The target is the mitochondrial export protein Som1 from leotiomyceta.

Target sequence: MAPLTAAFPPSKLEEQIQYLPNGRRRKQPVNLKECELKELVQYKCDLDGPKEDPKSKVQCEPILRLFRKCANGLTVETTSWEAESC

Starting minibinder sequence: SPSKVVIEAKNVSPDLVEFIRRILEDELSKYRGLLLEVFLERKGDNILMTTYISRKSEPGSYQSMIAIIKPDSRSDMESHIRDFARFFIEDFLQ

Co-folded model of the target and the binder:
């Protein structure tokens, strides 16, 4: 089966990752559910208000990204895929 | 030796490729002797980014990472790619 060339929903990630960039299918299938879940949390901080205003406050929000690290040395970003599994 | 980024792209504009290259080169500039081989392919509204990292001295010893990049905002895309690169490089060097 040829790799997908059009847009795909997160649920199709499992099929898309079975193909290498050259279009060939991996000899050993990757099962994301068996791969180790990793989290990366980053905080993005911005000043809420004018710089000159002493009432201005730094506000920080988290950015969460999820990855699956597989035994074959492949890591896949799965943030959207994990979210749909809920 | 200086670290290097090599990018191949399919259906991704040259302007966008260069934007991604600059980000990856900036993150990789903190390290020496690394090779990052990147394959970009547009999939509808998204870019599929497949990345291989290795030491230049040992190119057969590599790790790979796949990410889905939404090019909706250059600021959001830059933040995403920097997070991806930092995580990927640090995990490789561990």
């Amino acid at each position: 089966m040829a790799p997908l060339t059009a847009a795909f929903p997160p649920s199709k990630l499992e099929e898309q990752i079975q193909y290498l960039p050259n279009g060939r299918r991996r000899k050993q299938p990757v099962n994301l559910k068996e791969c180790e879940l990793k989290e990366l949390v980053q905080y993005k901080c911005d000043l809420d208000g004018p710089k000159e205003d002493p009432k201005s406050k730094v506000q920080c929000e988290p950015i969460l990204r999820l990855f699956r690290k597989c035994a074959n040395g492949l890591t896949v970003e799965t943030t959207s895929w994990e979210a749909e599994s809920c | 030796s200086p670290s290097k980024v090599v990018i191949e792209a399919k259906n991704v504009s040259p302007d966008l490729v260069e934007f991604i290259r600059r980000i990856l080169e900036d993150e990789l500039s903190k390290y020496r002797g690394l090779l990052l081989e990147v394959f970009l392919e547009r999939k509808g509204d998204n870019i599929l980014m497949t990345t291989y990292i290795s030491r230049k001295s040992e190119p057969g010893s590599y790790q790979s990472m796949i990410a889905i990049i939404k090019p909706d905002s250059r600021s959001d895309m830059e933040s995403h790619i920097r997070d991806f690169a930092r995580f990927f490089i640090e995990d490789f060097l561990q």

All structures and binding effects described here are computed by a model rather than measured.

Q: Up, down or flat: how is the S61P variant predicted to affect binding?

A: Flat. The binder's Ser61 lies in a loop and makes no lasting contact with the target, and neither does proline in its place. Proline restricts the backbone, but this loop seems to accept that without benefit or cost. The starting design remains the running best.

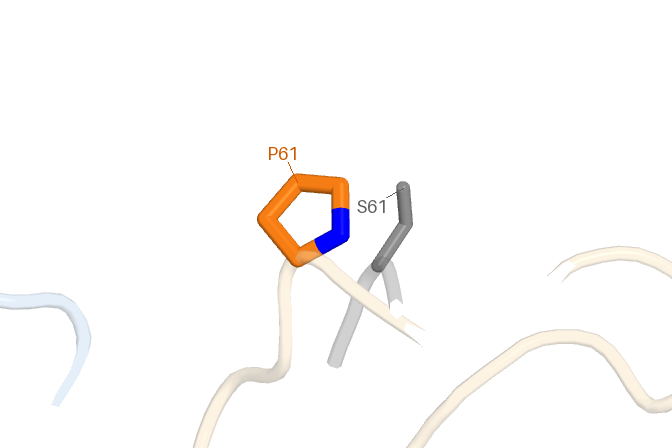
S61P, with the old side chain in gray and the new in orange; target residues, blue in close-ups, are too distant to appear here. In every panel, a dashed line is a polar contact in that particular model; the description keeps to bonds found in a majority of the models.

Q: Does the variant with F87N and D91V represent a predicted improvement in binding?

A: No, a large regression, so neither replacement is kept. In the binder's second helix, Phe87 rests against the target's Leu40 and Phe67, while Asp91 forms a salt bridge with the target's Lys69. With the ring and the charge both gone, the binder can no longer be placed reliably on the target. This variant cannot show which loss matters more.

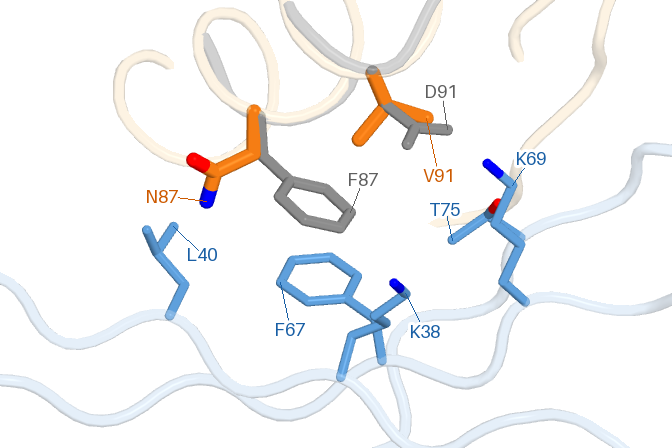
F87N and D91V laid onto the earlier design's pose, near target Lys38, Leu40, Phe67, Lys69 and Thr75.

Q: If the running best acquires I66S, which direction does modelled binding move?

A: Sharply downward, and Ile66 stays. From the binder's fourth strand, it makes backbone hydrogen bonds with the target's Thr75 and Glu77 and fits its side chain among the target's Ile17, Leu74 and Val76. The serine variant has no dependable bound arrangement. Serine offers the same backbone groups, so the likely trouble is a small polar side chain leaving that greasy patch uncovered.

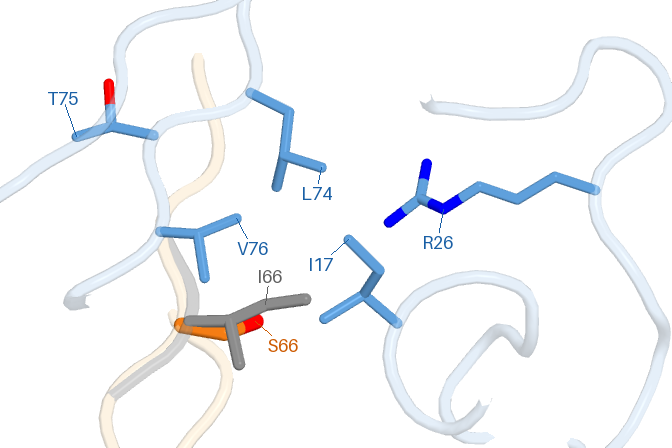
I66S laid onto the earlier design's pose, with target Ile17, Leu74, Thr75 and Val76.

Q: Is the M65R variant expected to keep, gain or lose binding?

A: Likely to lose a great deal, so it is set aside. Met65, also in the binder's fourth strand, lies against the target's Phe67 and Thr75. With arginine, the way the proteins meet becomes uncertain. A long, positively charged side chain may be hard to accommodate in this partly nonpolar space, especially with the target's Lys69 nearby.

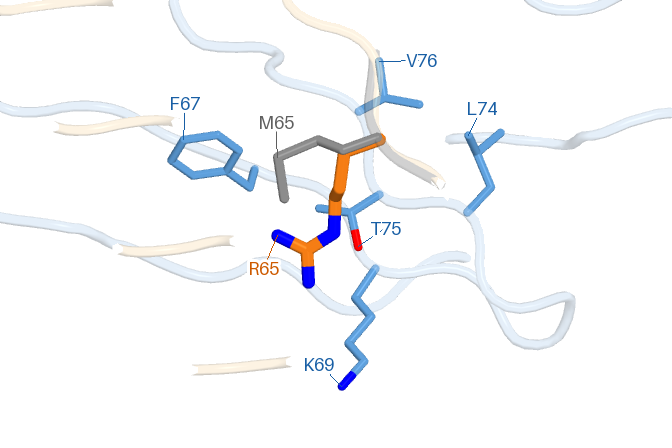
M65R laid onto the earlier design's pose, beside target Phe67, Lys69 and Thr75.

Q: Would S64I leave predicted binding any different from that of the running best?

A: Yes, weaker, and it is not kept. Ser64 pairs the binder's fourth strand with the backbone of the target's Gly73 and Thr75. Isoleucine could in principle make the same bonds, yet the variant yields no trustworthy complex. Its branched, nonpolar side chain may be a poor neighbour for the target's charged Arg26.

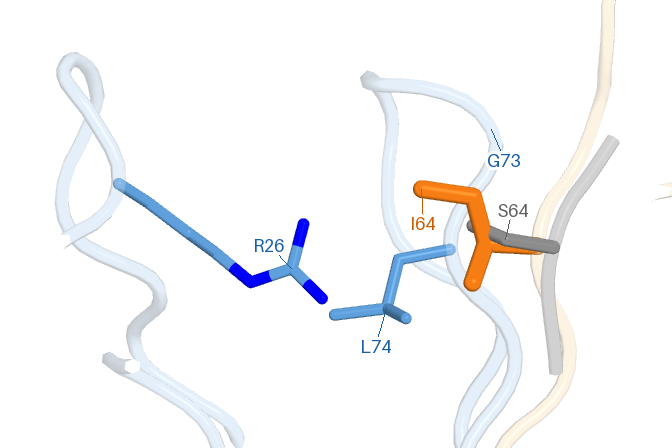
S64I beside target Arg26, Gly73 and Leu74.

Q: Predicted gain, loss or no change from F39L?

A: Loss, so Phe39 stays. This residue in the binder's second strand sits against Pro21 in a target loop, and with leucine the binder's placement becomes doubtful. Aromatic rings often stack well on proline, which suggests that leucine keeps the greasiness but lacks a useful flat face.

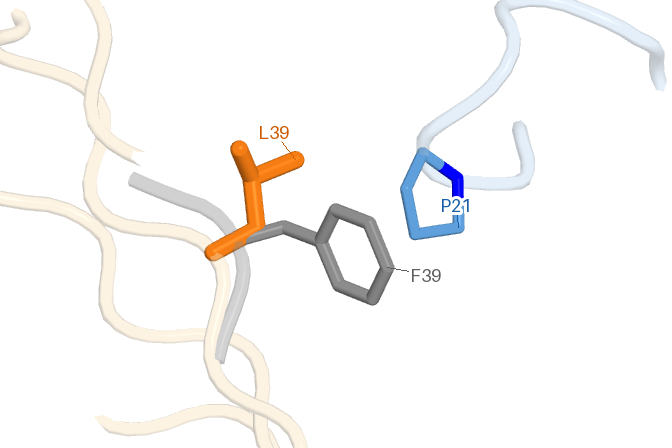
F39L next to target Pro21.

Q: Up, down or flat: how do S64R and I66L together affect computed binding?

A: Far down, and both are dropped. The binder's Ser64 and Ile66 supply the backbone pairing between its fourth strand and the target, and no convincing complex emerges once they are replaced. Arginine could be repelled by the target's Arg26, while leucine branches differently from isoleucine and favors strands less. Either or both could be responsible.

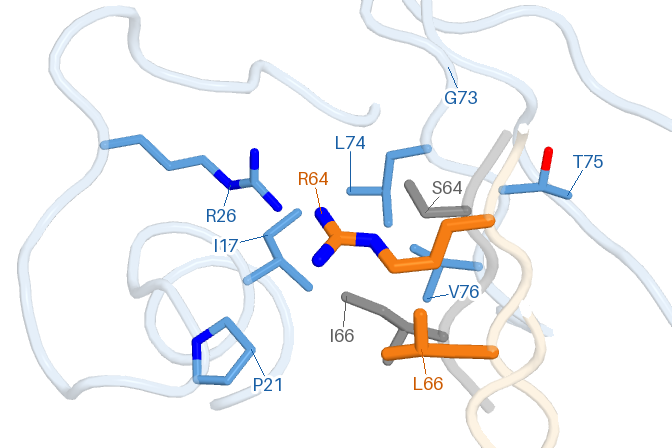
S64R and I66L among target Ile17, Arg26, Gly73, Leu74, Thr75 and Val76.

Q: Does combining T50M with M65R improve predicted binding?

A: No, it is a severe regression, and the starting design stands. Thr50, in the binder's third strand, touches the target's Pro21, and binder Met65 touches the target's Phe67 and Thr75. The variant cannot be positioned with any certainty. Since M65R alone does similar damage, little can be said of T50M except that it brings no rescue.

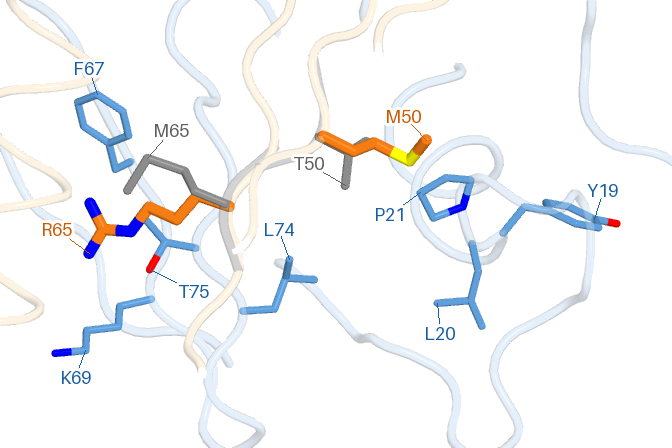
T50M and M65R laid onto the earlier design's pose, near target Pro21, Phe67, Lys69 and Thr75.

Q: Supposing the running best acquires D83F, which way is binding expected to move?

A: Strongly upward, making this the new running best. Asp83, in the binder's second helix, touches the target's Gln42 and forms a salt bridge with its Arg65. Phenylalanine gives up that bridge but spreads across the target's Leu40, Val41, Gln42, Arg65 and Phe67. Covering this stretch of sheet is apparently worth much more than the charge pair.

Elsewhere, binder Ser79 gains a hydrogen bond to target Gln42, and binder Ile68 reaches target Phe8. The binder's Lys43 leaves the target's Leu4 and Thr5 and bonds to its Gln16.

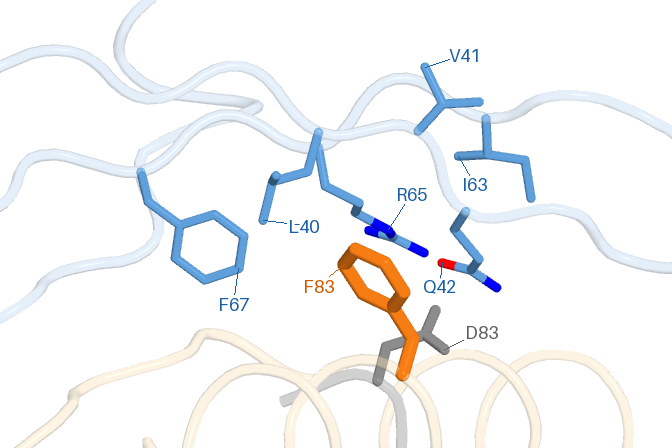
D83F facing target Leu40, Val41, Gln42, Arg65 and Phe67.

Q: Should the F39V variant be expected to keep, gain or lose binding?

A: Likely to lose it in part, so Phe39 is retained. Valine still touches the target's Pro21, while binder Lys43 shifts from target Gln16 back to Leu4 and Thr5. Both leucine and valine fall short at position 39, suggesting that a smaller aliphatic group covers the proline less well than a ring does.

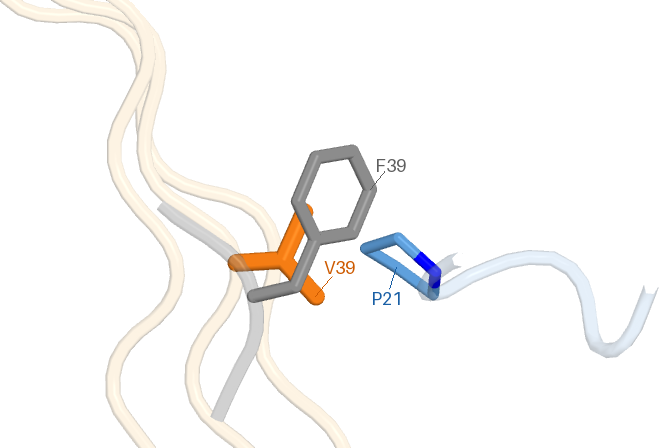
F39V next to target Pro21.

Q: Would F83I make the binder hold the target any differently in the model?

A: Yes, more weakly, and Phe83 stays. Of the broad target patch under the ring, isoleucine reaches only Gln42. The binder's Ser79 also loses touch with target Lys44, although binder Asp91 settles against target Lys69. Being hydrophobic seems insufficient at position 83, where the reach and flatness of phenylalanine probably count.

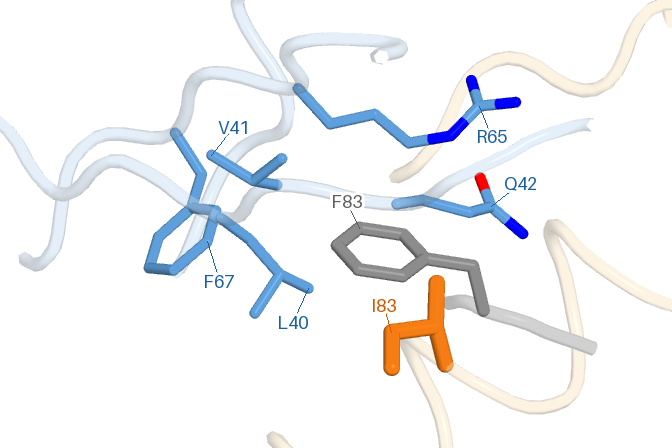
F83I facing target Leu40, Val41, Gln42, Arg65 and Phe67.

Q: Gain, loss or no change in predicted binding from H80D?

A: A heavy loss, so His80 is kept. From the binder's second helix, it leans on the target's Arg65 and hydrogen-bonds to its Glu77. With aspartate, no reliable binding geometry is found. A plausible reason is that a hydrogen-bond donor gives way to a negative charge right beside that glutamate.

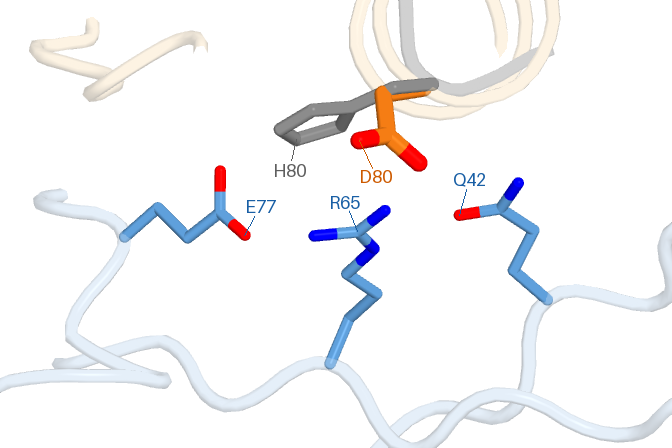
H80D laid onto the earlier design's pose, with target Gln42, Arg65 and Glu77.

Q: Up, down or flat: what does the S64E variant do to modelled binding?

A: Up, and S64E joins D83F in the running best. Glutamate preserves serine's backbone bonds to the target's Gly73 and Thr75, adds a salt bridge to its Arg26 and lies along its Leu74. These additions seem to outweigh the contacts lost between binder Lys43 and target Gln16, and between binder Ile68 and target Phe8. A preference for negative charge here also fits the earlier results with isoleucine and arginine.

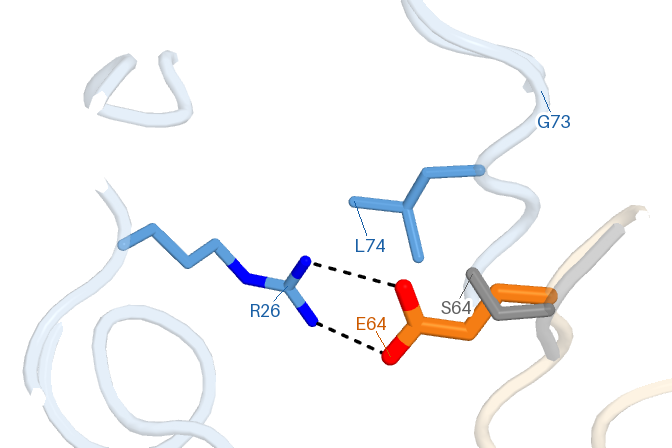
S64E beside target Arg26, Gly73 and Leu74.

Q: Is the I68L variant a predicted improvement?

A: No; binding comes out neither better nor worse, and Ile68 stays. At this position in the binder's fourth strand, both side chains meet Leu13 on a target helix. The contact appears to tolerate either branching pattern in a nonpolar residue of this size.

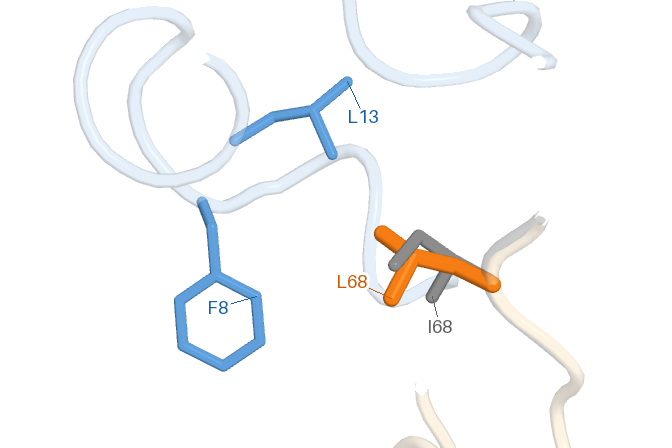
I68L near target Phe8 and Leu13.

Q: If the running best takes on S79N and F87I, where does computed binding go?

A: Probably nowhere; it stays about flat, and neither is adopted. Binder Ser79 hydrogen-bonds to the target's Gln42 and rests on its Lys44, whereas asparagine only grazes them. Further along the second helix, Ile87 keeps the contact with target Leu40 but loses the one with Phe67. Unless the replacements offset each other, neither original side chain seems essential in this design.

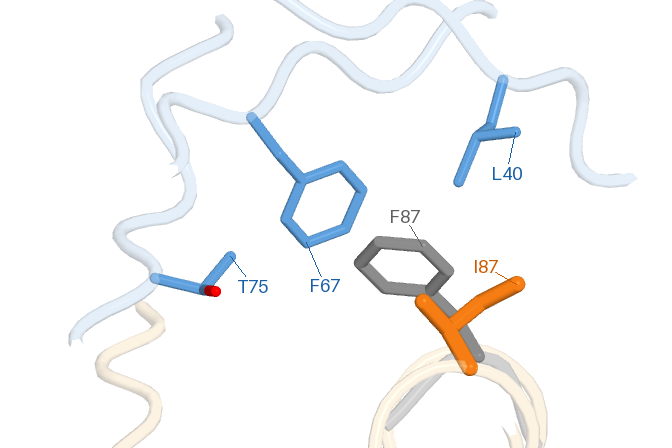
F87I with target Leu40, Phe67 and Thr75.

Q: Is a variant carrying F39L and F83I expected to keep, gain or lose binding?

A: Likely to lose binding, so both phenylalanines remain. Binder Leu39 still meets the target's Pro21, but binder Tyr52 no longer does. Binder Ile83 touches the target's Leu40 and Gln42 while giving up Val41, Arg65 and Phe67. Each replacement is unfavorable alone in an earlier design, so both may contribute here.

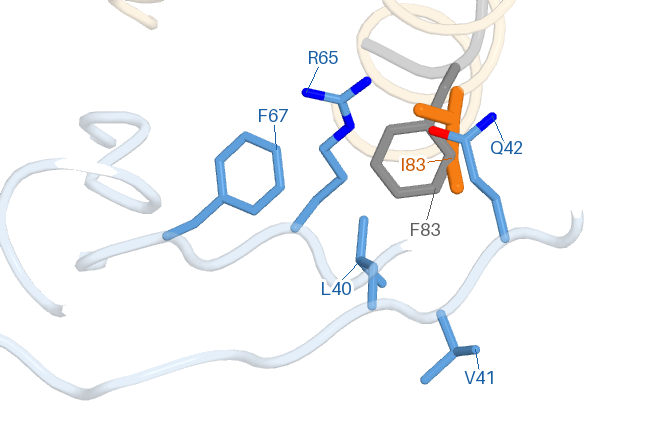
F83I alongside target Leu40, Val41, Gln42, Arg65 and Phe67.

Q: Would Q63Y change predicted binding relative to the running best?

A: No, essentially not, and it is left out. Gln63, in the binder's fourth strand, only brushes the target's Gly73, and tyrosine makes fuller contact with it. Glycine has no side chain to bury, which may be why the closer fit brings no clear benefit.

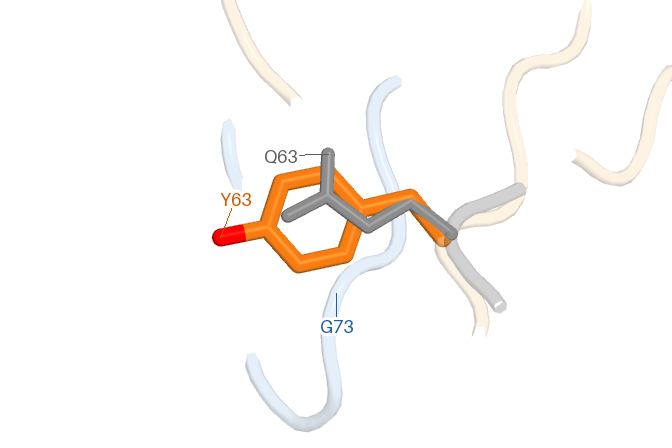
Q63Y next to target Gly73.

Q: Expected gain, loss or no change from L48H with M65N?

A: No real change, and neither is carried forward. In the binder's third strand, Leu48 sits against target Gln16, which histidine hardly reaches. Binder Asn65 loses methionine's contact with target Phe67 and only skims Thr75. The binder's Phe84 and Phe87 pick up those two target residues, perhaps compensating. The earlier trouble with M65R may therefore owe more to arginine's size and charge than to the absence of methionine.

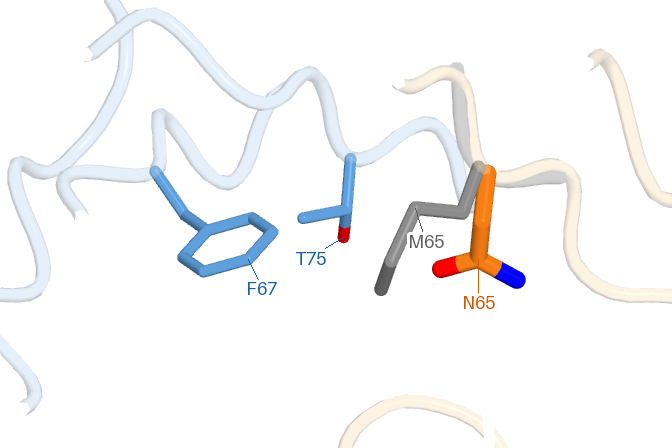
M65N beside target Phe67 and Thr75.

Q: Up, down or flat: how does the variant with F84L and F87N affect predicted binding?

A: Up, and both enter the running best. In the binder's second helix, Phe84 has no consistent target contact, but leucine there meets the target's Phe67. Binder Asn87 lets go of that ring while still touching target Leu40. The binder's Ile66 and Ile68 gain contacts with target Val76 and Phe8 respectively, and its Met65 withdraws from target Phe67 and Thr75.

Repacking around the target's Phe67 may explain the gain, though neither replacement can take the credit alone. Asn87 is evidently acceptable here, so its poor showing alongside D91V may reflect the lost salt bridge or the different neighbours it has in that variant.

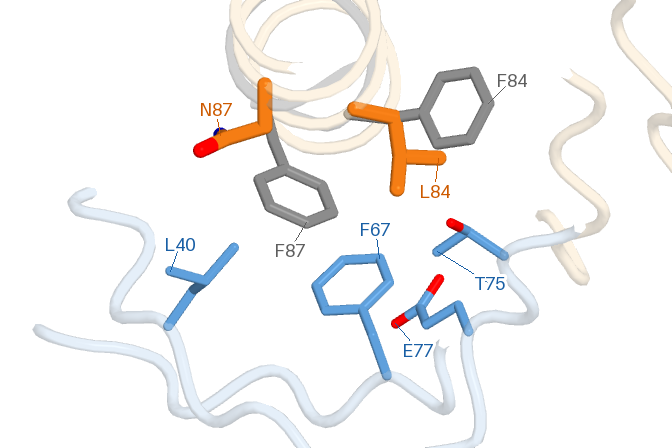
F84L and F87N with target Leu40, Phe67, Thr75 and Glu77.

Q: Which design comes out best overall?

A: The one carrying S64E, D83F, F84L and F87N. It is predicted to bind far better than the starting design, and its interface is modelled with confidence.

Final sequence: SPSKVVIEAKNVSPDLVEFIRRILEDELSKYRGLLLEVFLERKGDNILMTTYISRKSEPGSYQEMIAIIKPDSRSDMESHIRFLARNFIEDFLQ

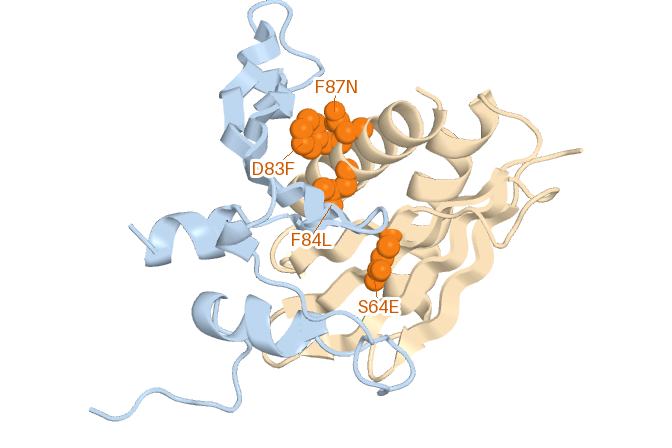
The whole final complex, with the target in pale blue, the binder in pale orange and the side chains that differ from the start as orange spheres.

Q: What does this target want from a binder?

A: The predictions favor a strand that pairs with the backbone of the target's Gly73, Thr75 and Glu77. On that strand, they favor glutamate at position 64 to meet the target's Arg26, and isoleucine at 66 to cover its Ile17, Leu74 and Val76. Either isoleucine or leucine serves at 68.

On the binder's second helix, they favor a broad aromatic side chain at 83, lying across the target's sheet around Leu40, Gln42 and Phe67, and histidine at 80 to bond with target Glu77. Leu84 and Asn87 do well as a pair, and Asp91 is prudent to keep opposite target Lys69, though its role is never isolated. At binder position 39, phenylalanine is preferred against the target's Pro21. Binder positions 48, 61, 63 and 79 look more forgiving.

The predictions argue against smaller aliphatic residues at binder positions 39 and 83, isoleucine at 64, a small polar residue at 66, a bulky positive charge at 65 and a negative charge at 80.